User: How can an antibody suit a surface where tyrosine rings and aliphatic side chains lie among acids and lysines? The target is a DUF2147 domain-containing protein from Fulvitalea axinellae.

Target: MRNFLSVFFVLFASVSFAGNPKSKGIAGQWDIKGQNYTAIYQMDAYRGKYYGRLIEYTQAGKTIKGGKEDYFISDVQKSKGGGFIGKFYTPDGKEHKFTLTWKSDTELEAKIDIGGKISVEQWTKRK

Starting antibody Fv: VH: EVQLVESGGGLVQPGGSLRLSCAASGFSLGFKKLSWVRQAPGKGLEWVSVIRSFDRTLYADSVKGRFTISRHNSKNTLYLQMNSLRAEDTAVYYCARGFPGSNVWGQGTTVTVSS VL: DIVMTQSPSFLSASVGDRVTITCRASQGIDKSSLAWYQQKPGKAPKLLIYAGDILQSGVPSRFSGSGSGTEFTLTISSLQPEDFATYYCQQRDDDGRLTFGQGTKLEIK

The predicted pose of the binder on its target:
């Protein structure tokens, strides 16, 4: 039996990488560069939205490792401009709106609105 | 302001049931990891249960099969359903949230299991 | 399961003293998973230190954490009247289970 699922899996994977960079999802791991820190985020798809958890965070030579369930980015969905909008949570528990904008096939720019000030992160897709 | 407020504690006979509530304000309960932690009179802190992203749950062995943690996102409220209560379940029950440590705690609600 | 053992269980000290409380894990843990809490009678626990040695916002700098592997310490460099409380260490595993130490009650001499 030529499996219908096997055919879809192969075609889906090929189209996801070669055919539609801006239409592909943001699931997977991303290298993060902030102003004075670096990080690795895992973005997971769930019920039509994306959720992000911390793999690790490094600042001033100190690294904090996240757990498998330590989500701090939620409800990320496509915006009309072809990017994404979602919620970003700071360690004090406060919710902030943020956006992701494609800069290339493998790069996003995140803007996080923290009390009227914009914090910027550069996201690079990990291979 | 981020707050957690517990309610639903009270006096109950052994074998009885109670449902505790933890109302969140100042943040969306949503996908956050949320825990119940209890403290018997004069004793230390004991973890009871956690609800994680995608509503996955874990329980301490002492309560597994008797307690159920859940949340209702539209009400922004965490619950602990406690069945088959025992004298050793007598404690103040806290809900807590935070990463990498629990930096938001409620003030607790008291459960007393006694004849 | 990991067991967290604190020592001492009880400590009497004077204002101005330097105090050290130890937490030992039954097996090696990543310090990212280790936190310290202060609790006063009738109150909820308060987070002091997370990730082994990072001070929580709003906590006075006289508090510090150190250690790795199986042994971690909380130090209060100059005890203040408001520091008399019970202190707990806590380990969080990768799945989100919490394990608390037995507590250390710090009383005024």
């Amino acid at each position: 039996m030529r499996n219908f699922l096997s055919v879809f899996f192969v075609l889906f994977a090929s189209v996801s990488f070669a055919g539609n960079p801006k239409s592909k999802g943001i699931a997977g791991q991303w290298d993060i560069k902030g102003q004075n820190y670096t990080a690795i985020y895992q973005m997971d798809a769930y019920r039509g939205k994306y959720y992000g958890r911390l793999i690790e965070y490094t600042q001033a030579g100190k690294t904090i490792k996240g757990g498998k369930e330590d989500y701090f980015i939620s409800d990320v969905q496509k915006s009309k401009g072809g990017g994404f909008i979602g919620k970003f949570y700071t360690p004090d528990g406060k919710e902030h709106k943020f956006t992701l904008t494609w800069k290339s096939d493998t790069e996003l720019e995140a803007k996080i609105d923290i009390g009227g000030k914009i914090s910027v992160e550069q996201w690079t897709k990990r291979k | 302001e981020v707050q957690l407020v517990e309610s639903g504690g009270g006096l109950v006979q052994p074998g009885g049931s109670l449902r505790l509530s933890c109302a969140a304000s100042g943040f969306s309960l949503g996908f956050k990891k949320l825990s119940w932690v209890r403290q018997a009179p004069g004793k230390g802190l004991e973890w009871v249960s956690v609800i994680r992203s995608f509503d996955r749950t874990l329980y301490a062995d002492s309560v597994k099969g008797r307690f159920t943690i859940s949340r209702h996102n539209s009400k922004n409220t965490l619950y602990l359903q406690m069945n088959s209560l025992r004298a050793e379940d007598t404690a103040v029950y806290y809900c807590a949230r935070g990463f990498p440590g629990s930096n938001v705690w409620g003030q607790g609600t008291t459960v007393t299991v006694s004849s | 399961d990991i067991v967290m053992t604190q020592s001492p269980s009880f400590l009497s000290a004077s204002v101005g003293d330097r105090v050290t409380i130890t937490c030992r894990a039954s097996q090696g843990i990543d310090k990212s998973s280790l936190a310290w809490y202060q609790q006063k009678p009738g109150k909820a626990p308060k987070l002091l230190i997370y990730a082994g040695d990072i001070l929580q916002s709003g906590v006075p700098s006289r508090f510090s954490g150190s250690g790795s592997g199986t042994e971690f310490t909380l130090t209060i460099s100059s005890l203040q009247p408001e520091d008399f409380a019970t202190y707990y260490c806590q380990q969080r595993d990768d799945d989100g289970r919490l394990t608390f130490g037995q507590g250390t009650k710090l009383e005024i001499k």

Model: It has to cover nonpolar surface without burying charges that lack partners. All structures and binding outcomes here are computed, not measured. Numbering is sequential along each chain, with antibody residues marked VH or VL.

User: VH Arg52, in CDR-H2, rests against target Glu69. What does Arg52Lys do?

Model: It is predicted to be tolerated. Lysine also lies against target Glu69, so one long, positive side chain probably substitutes for the other. With no clear gain, the start remains the best design so far.

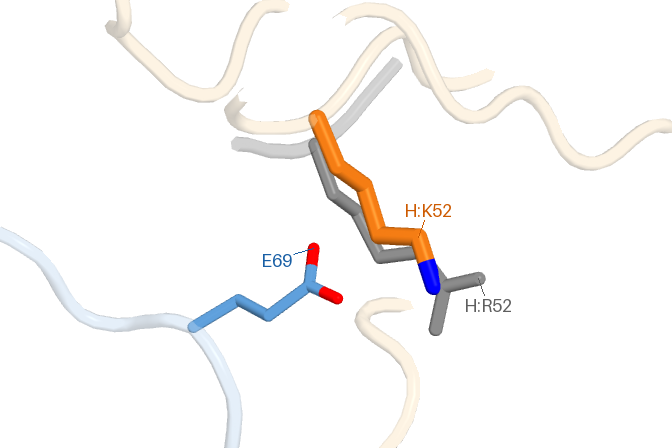
VH Arg52Lys beside target Glu69, with the old side chain gray, the new one orange and target residues blue. In every panel, a dashed line is a polar contact in that particular model; the description keeps to bonds found in a majority of the models.

User: What about VH Phe31Met with VH Arg97His? The CDR-H1 phenylalanine meets target Tyr51 and Tyr71, while the CDR-H3 arginine grazes target Pro91, Asp92 and Gly93.

Model: Predicted binding is reduced. Methionine keeps target Tyr51 but loses Tyr71, and histidine finds no lasting partner. A ring may fit these tyrosines better, though either change could be responsible.

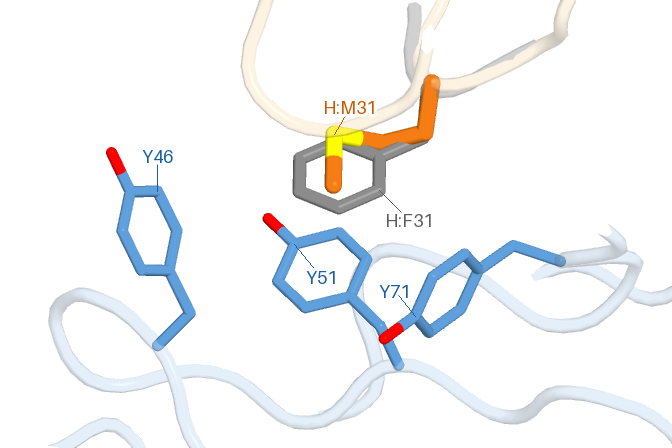
VH Phe31Met with target Tyr46, Tyr51 and Tyr71.

User: Suppose that ring is replaced through VH Phe31Val, alongside VH Ser28Asp, where the serine brushes target Glu95?

Model: The pair is predicted to be damaging. Valine touches target Tyr46 and Tyr51 but misses Tyr71. The aspartate forms a salt bridge with target Lys87, yet sits near target Asp75. Repulsion between the acids, the missing ring, or both may outweigh that bridge.

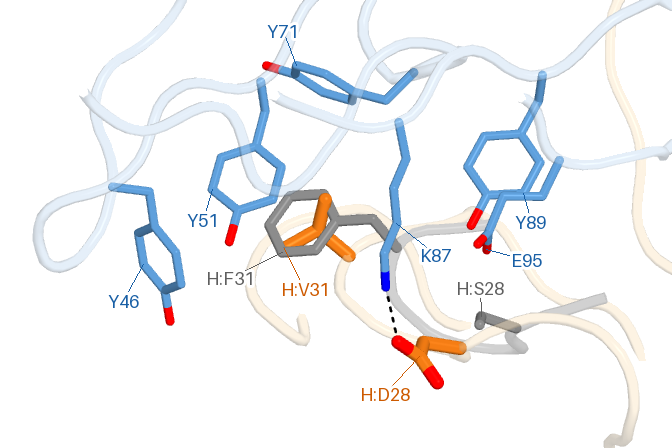
VH Phe31Val and Ser28Asp with target Tyr46, Tyr51, Tyr71, Lys87, Tyr89 and Glu95.

User: VH Lys32 in CDR-H1 leans on target Tyr89, and VL Arg92 in CDR-L3 forms a salt bridge with target Asp70. How do VH Lys32Val and VL Arg92Met fare?

Model: They reduce predicted binding. Valine only skims target Tyr89, and methionine gives up the bridge. Contacts gained elsewhere apparently cannot make up for the lost charge pair or the shorter reach, whose effects are not separated here.

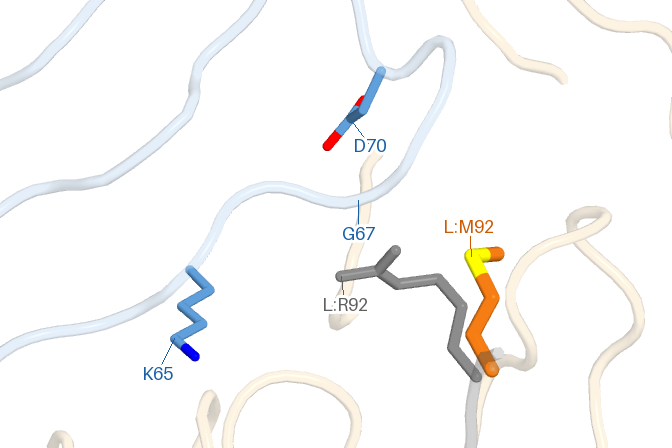
VL Arg92Met with target Lys65, Gly67 and Asp70.

User: What if VH Arg52Leu, next to target Glu69, accompanies VL Asp30Glu? That CDR-L1 aspartate lightly touches target Lys65.

Model: This combination is predicted to be damaging. Leucine still meets target Glu69, but the new glutamate has no stable contact. The antibody shifts, losing packing between VL Ser32 and target Lys65 and between VL Asp94 and target Lys68. A looser VL grip may be the cause, but neither change can be singled out.

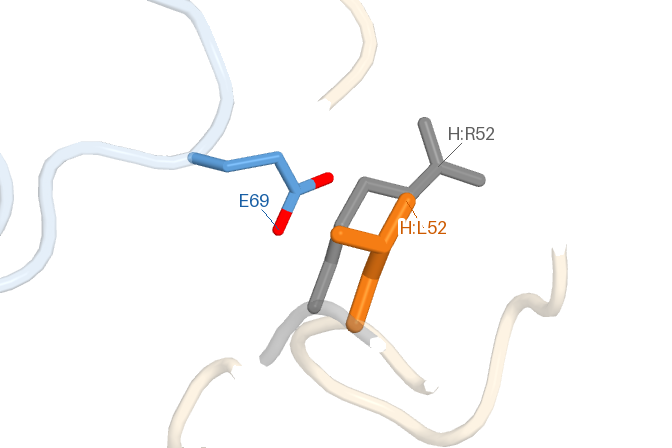
VH Arg52Leu beside target Glu69.

User: And VL Asp30Tyr alone, at that same position near target Lys65?

Model: Predicted binding is reduced again. Tyrosine finds no steady partner, the pose moves, and VL Ser32 loses its hydrogen bond and packing with target Lys65. Since both replacements accompany a shift, the aspartate may help position its loop.

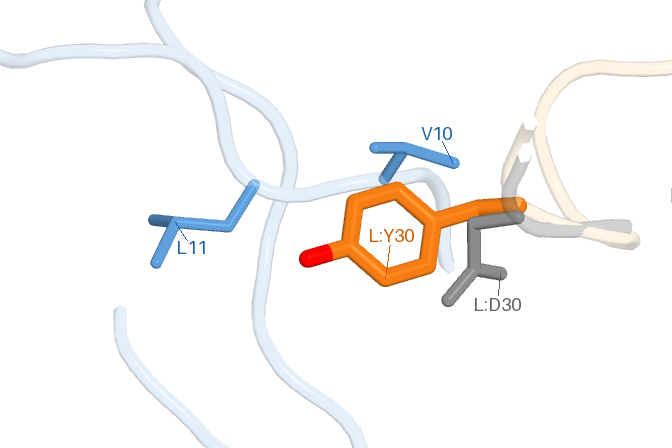
VL Asp30Tyr with target Val10 and Leu11, the old binder laid onto the new pose.

User: What happens with VL Arg92Lys, where the arginine pairs with target Asp70?

Model: Predicted binding is essentially unchanged. Lysine makes the same salt bridge, suggesting that positive charge matters more here than arginine's particular shape.

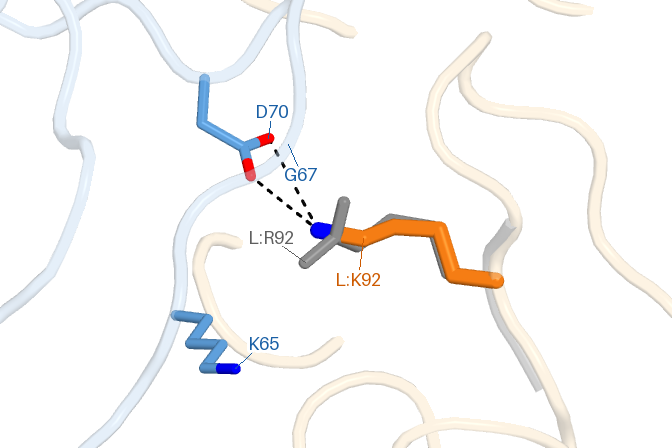
VL Arg92Lys with target Lys65, Gly67 and Asp70.

User: VH Asn103 in CDR-H3 has no consistent contact with the target. What does Asn103Tyr do?

Model: The change is predicted to be tolerated. Tyrosine also fails to engage the target, so its extra bulk probably adds little. The starting design is still the best so far.

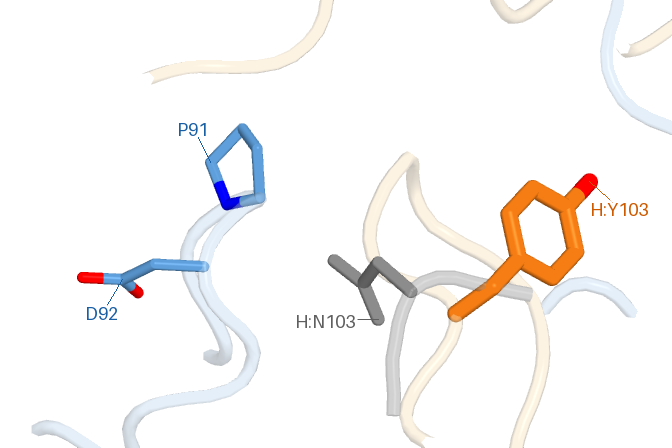
VH Asn103Tyr with target Pro91 and Asp92.

User: Consider VH Phe27Leu with VH Phe54Ile. The first ring, in CDR-H1, grazes target Gly93; the second, in CDR-H2, nestles among target Tyr46, Tyr51 and Tyr71.

Model: Predicted binding is greatly reduced. Leucine reaches target Tyr89, but isoleucine retains only target Tyr46, and VH Phe99 comes away from target Asp70. A branched aliphatic side chain may be a poor substitute for a flat ring at VH 54, although this design does not isolate it.

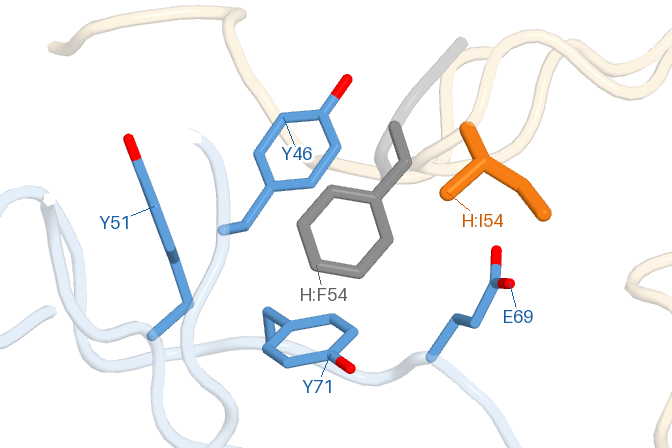
VH Phe54Ile with target Tyr46, Tyr51, Glu69 and Tyr71.

User: And VH Phe27Leu paired with VH Pro100Phe? That CDR-H3 proline makes no lasting contact.

Model: This pair is predicted to be advantageous, and both changes are carried forward. Leucine settles against target Gly93, while phenylalanine reaches target Leu54, Ile64 and Asp70. Neighbouring VH Phe99 gains target Phe72. Covering the aliphatic patch plausibly helps by shielding it from water, though the credit belongs to the pair.

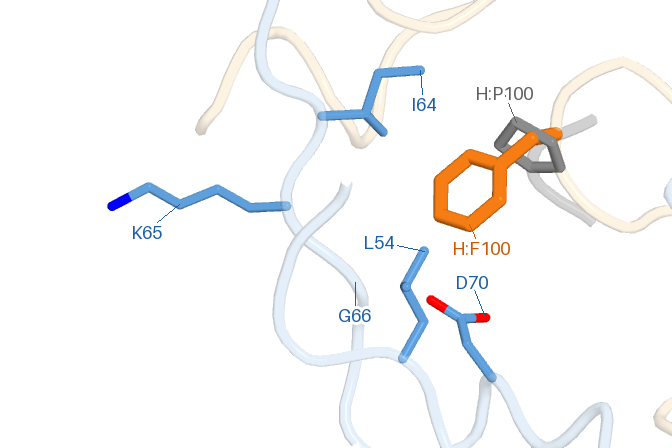
VH Pro100Phe with target Leu54, Ile64, Lys65, Gly66 and Asp70.

User: On that design, what about VH Gly26Glu and VL Asp94Glu? The CDR-H1 glycine brushes target Lys94, and the CDR-L3 aspartate lies against target Lys68.

Model: They leave predicted binding about unchanged and are not kept. VH Glu26 has no steady partner, while VL Glu94 adds a salt bridge and a backbone hydrogen bond with target Lys68. The charge pair may barely repay the cost of displacing water.

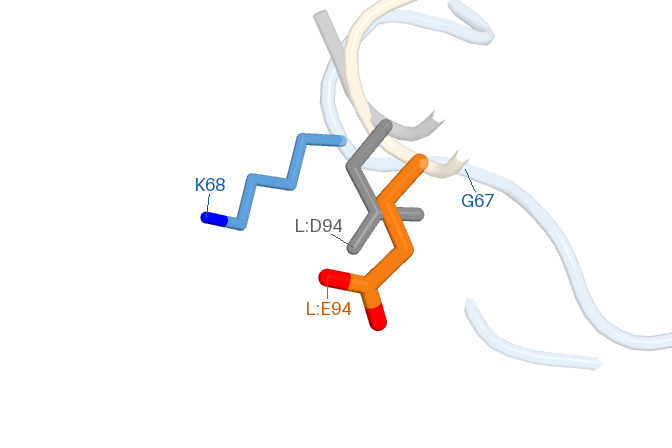
VL Asp94Glu with target Gly67 and Lys68.

User: Suppose VL Asp94Glu comes with VL Ser32Arg instead? That CDR-L1 serine touches target Lys65 and hydrogen-bonds to its backbone.

Model: Together they are predicted to be damaging. The glutamate again pairs with target Lys68, and arginine lies along target Ile64 and Lys65, but without the hydrogen bond. The pose shifts, and VL Arg92 loses its bridge to target Asp70. A bulky cation probably fits poorly where serine approached the backbone.

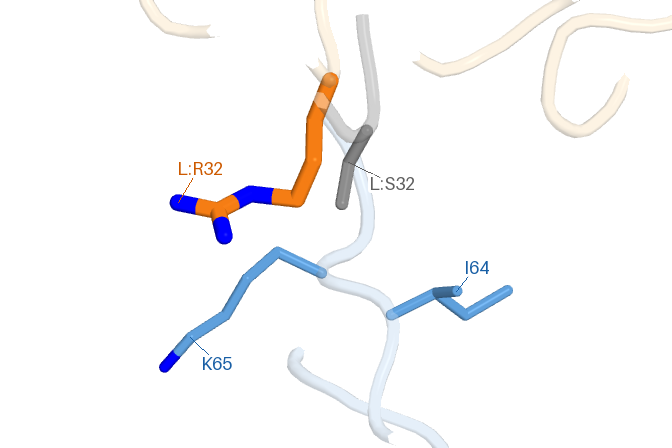
VL Ser32Arg with target Ile64 and Lys65.

User: How does VH Lys32Leu fare alone, given that the lysine rests on target Tyr89?

Model: Predicted binding is improved, making this the best design so far. Leucine keeps target Tyr89 and adds Gly93. Elsewhere, VH Arg52 gains a salt bridge with target Glu69, and VH Arg97 bonds to the backbone of target Pro91. The position seems to reward nonpolar reach: leucine extends further than valine and carries no charge to bury.

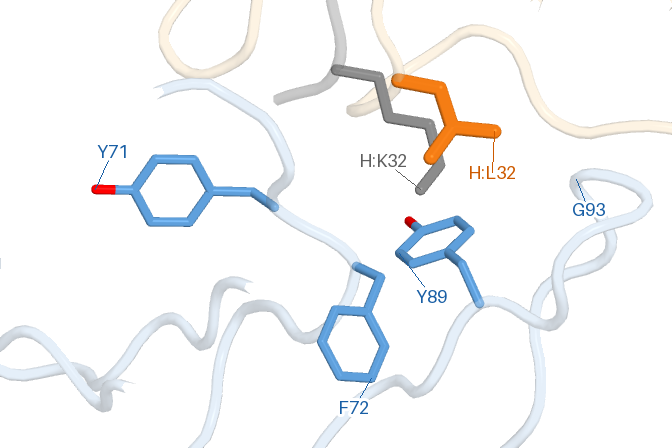
VH Lys32Leu with target Tyr71, Phe72, Tyr89 and Gly93.

User: VH Lys33 in CDR-H1 touches target Glu69 and bridges to Asp70, while VH Ser53 in CDR-H2 meets target Tyr71. What of VH Lys33Arg with VH Ser53Tyr?

Model: These changes are predicted to be damaging and are dropped. Tyrosine contacts target Glu69 and Tyr71, but arginine loses the bridge, and VH Leu27, Phe31 and Leu32 each lose some packing. The larger side chains may crowd CDR-H1 out of place.

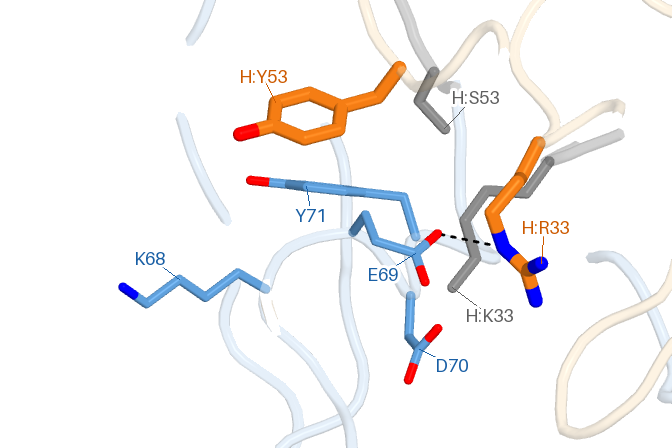
VH Ser53Tyr and Lys33Arg with target Lys68, Glu69, Asp70 and Tyr71.

User: What about VH Phe54Tyr, at the ring among target Tyr46, Tyr51 and Tyr71, with VH Asn103Ser, at the unengaged asparagine?

Model: Predicted binding is improved, and both changes are kept. In a shifted pose, serine hydrogen-bonds to the backbone of target Pro91 and Gly93 and touches Asp92, while VH Ser28 gains bonds to target Lys87 and Tyr89. The new tyrosine retains only target Tyr46, as isoleucine did, so touching the whole cluster appears unnecessary. The added hydrogen bonds may explain the gain, but neither change is isolated.

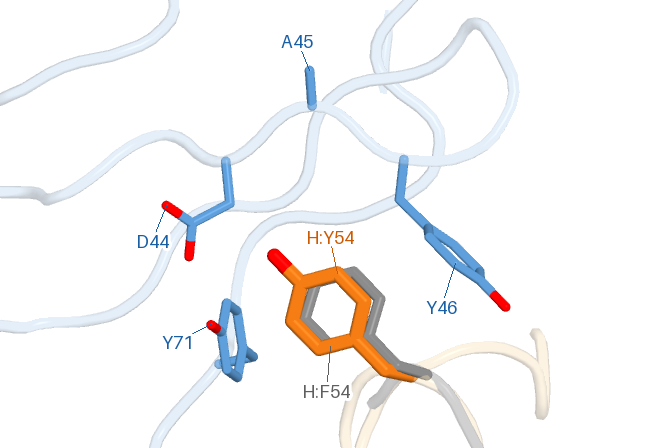
VH Phe54Tyr with target Asp44, Ala45, Tyr46 and Tyr71, the old binder laid onto the new pose.

User: Which design is best overall, and what does this target want from a binder?

Model: The best carries VH Phe27Leu, Lys32Leu, Phe54Tyr, Pro100Phe and Asn103Ser, with VL unaltered. Its predicted binding is greatly improved over the start, and its interface is modelled with confidence.

Final design: VH: EVQLVESGGGLVQPGGSLRLSCAASGLSLGFLKLSWVRQAPGKGLEWVSVIRSYDRTLYADSVKGRFTISRHNSKNTLYLQMNSLRAEDTAVYYCARGFFGSSVWGQGTTVTVSS VL: DIVMTQSPSFLSASVGDRVTITCRASQGIDKSSLAWYQQKPGKAPKLLIYAGDILQSGVPSRFSGSGSGTEFTLTISSLQPEDFATYYCQQRDDDGRLTFGQGTKLEIK

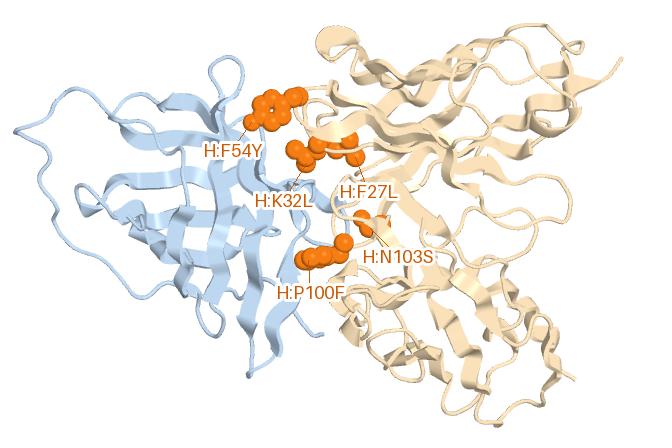
The final complex, with the target pale blue, the binder pale orange and side chains that differ from the start as orange spheres.

The predictions favor aromatic rings at VH 31 and 54 against the target's tyrosines, and at VH 99 and 100 over target Phe72, Leu54 and Ile64. They favor leucine at VH 32 against target Tyr89, the only gain traced to a single change. Target Asp70 is best served by VH Lys33 and a positive side chain at VL 92, either arginine or lysine. Small polar serines at VL 32 and VH 103 suit the target's accessible backbone.

The predictions argue against replacing VL Asp30. Less certainly, because the changes come in pairs, they disfavor aliphatic side chains at VH 31 or 54, an acid at VH 28, a neutral residue at VL 92, and added bulk at VL 32 or at VH 33 and 53.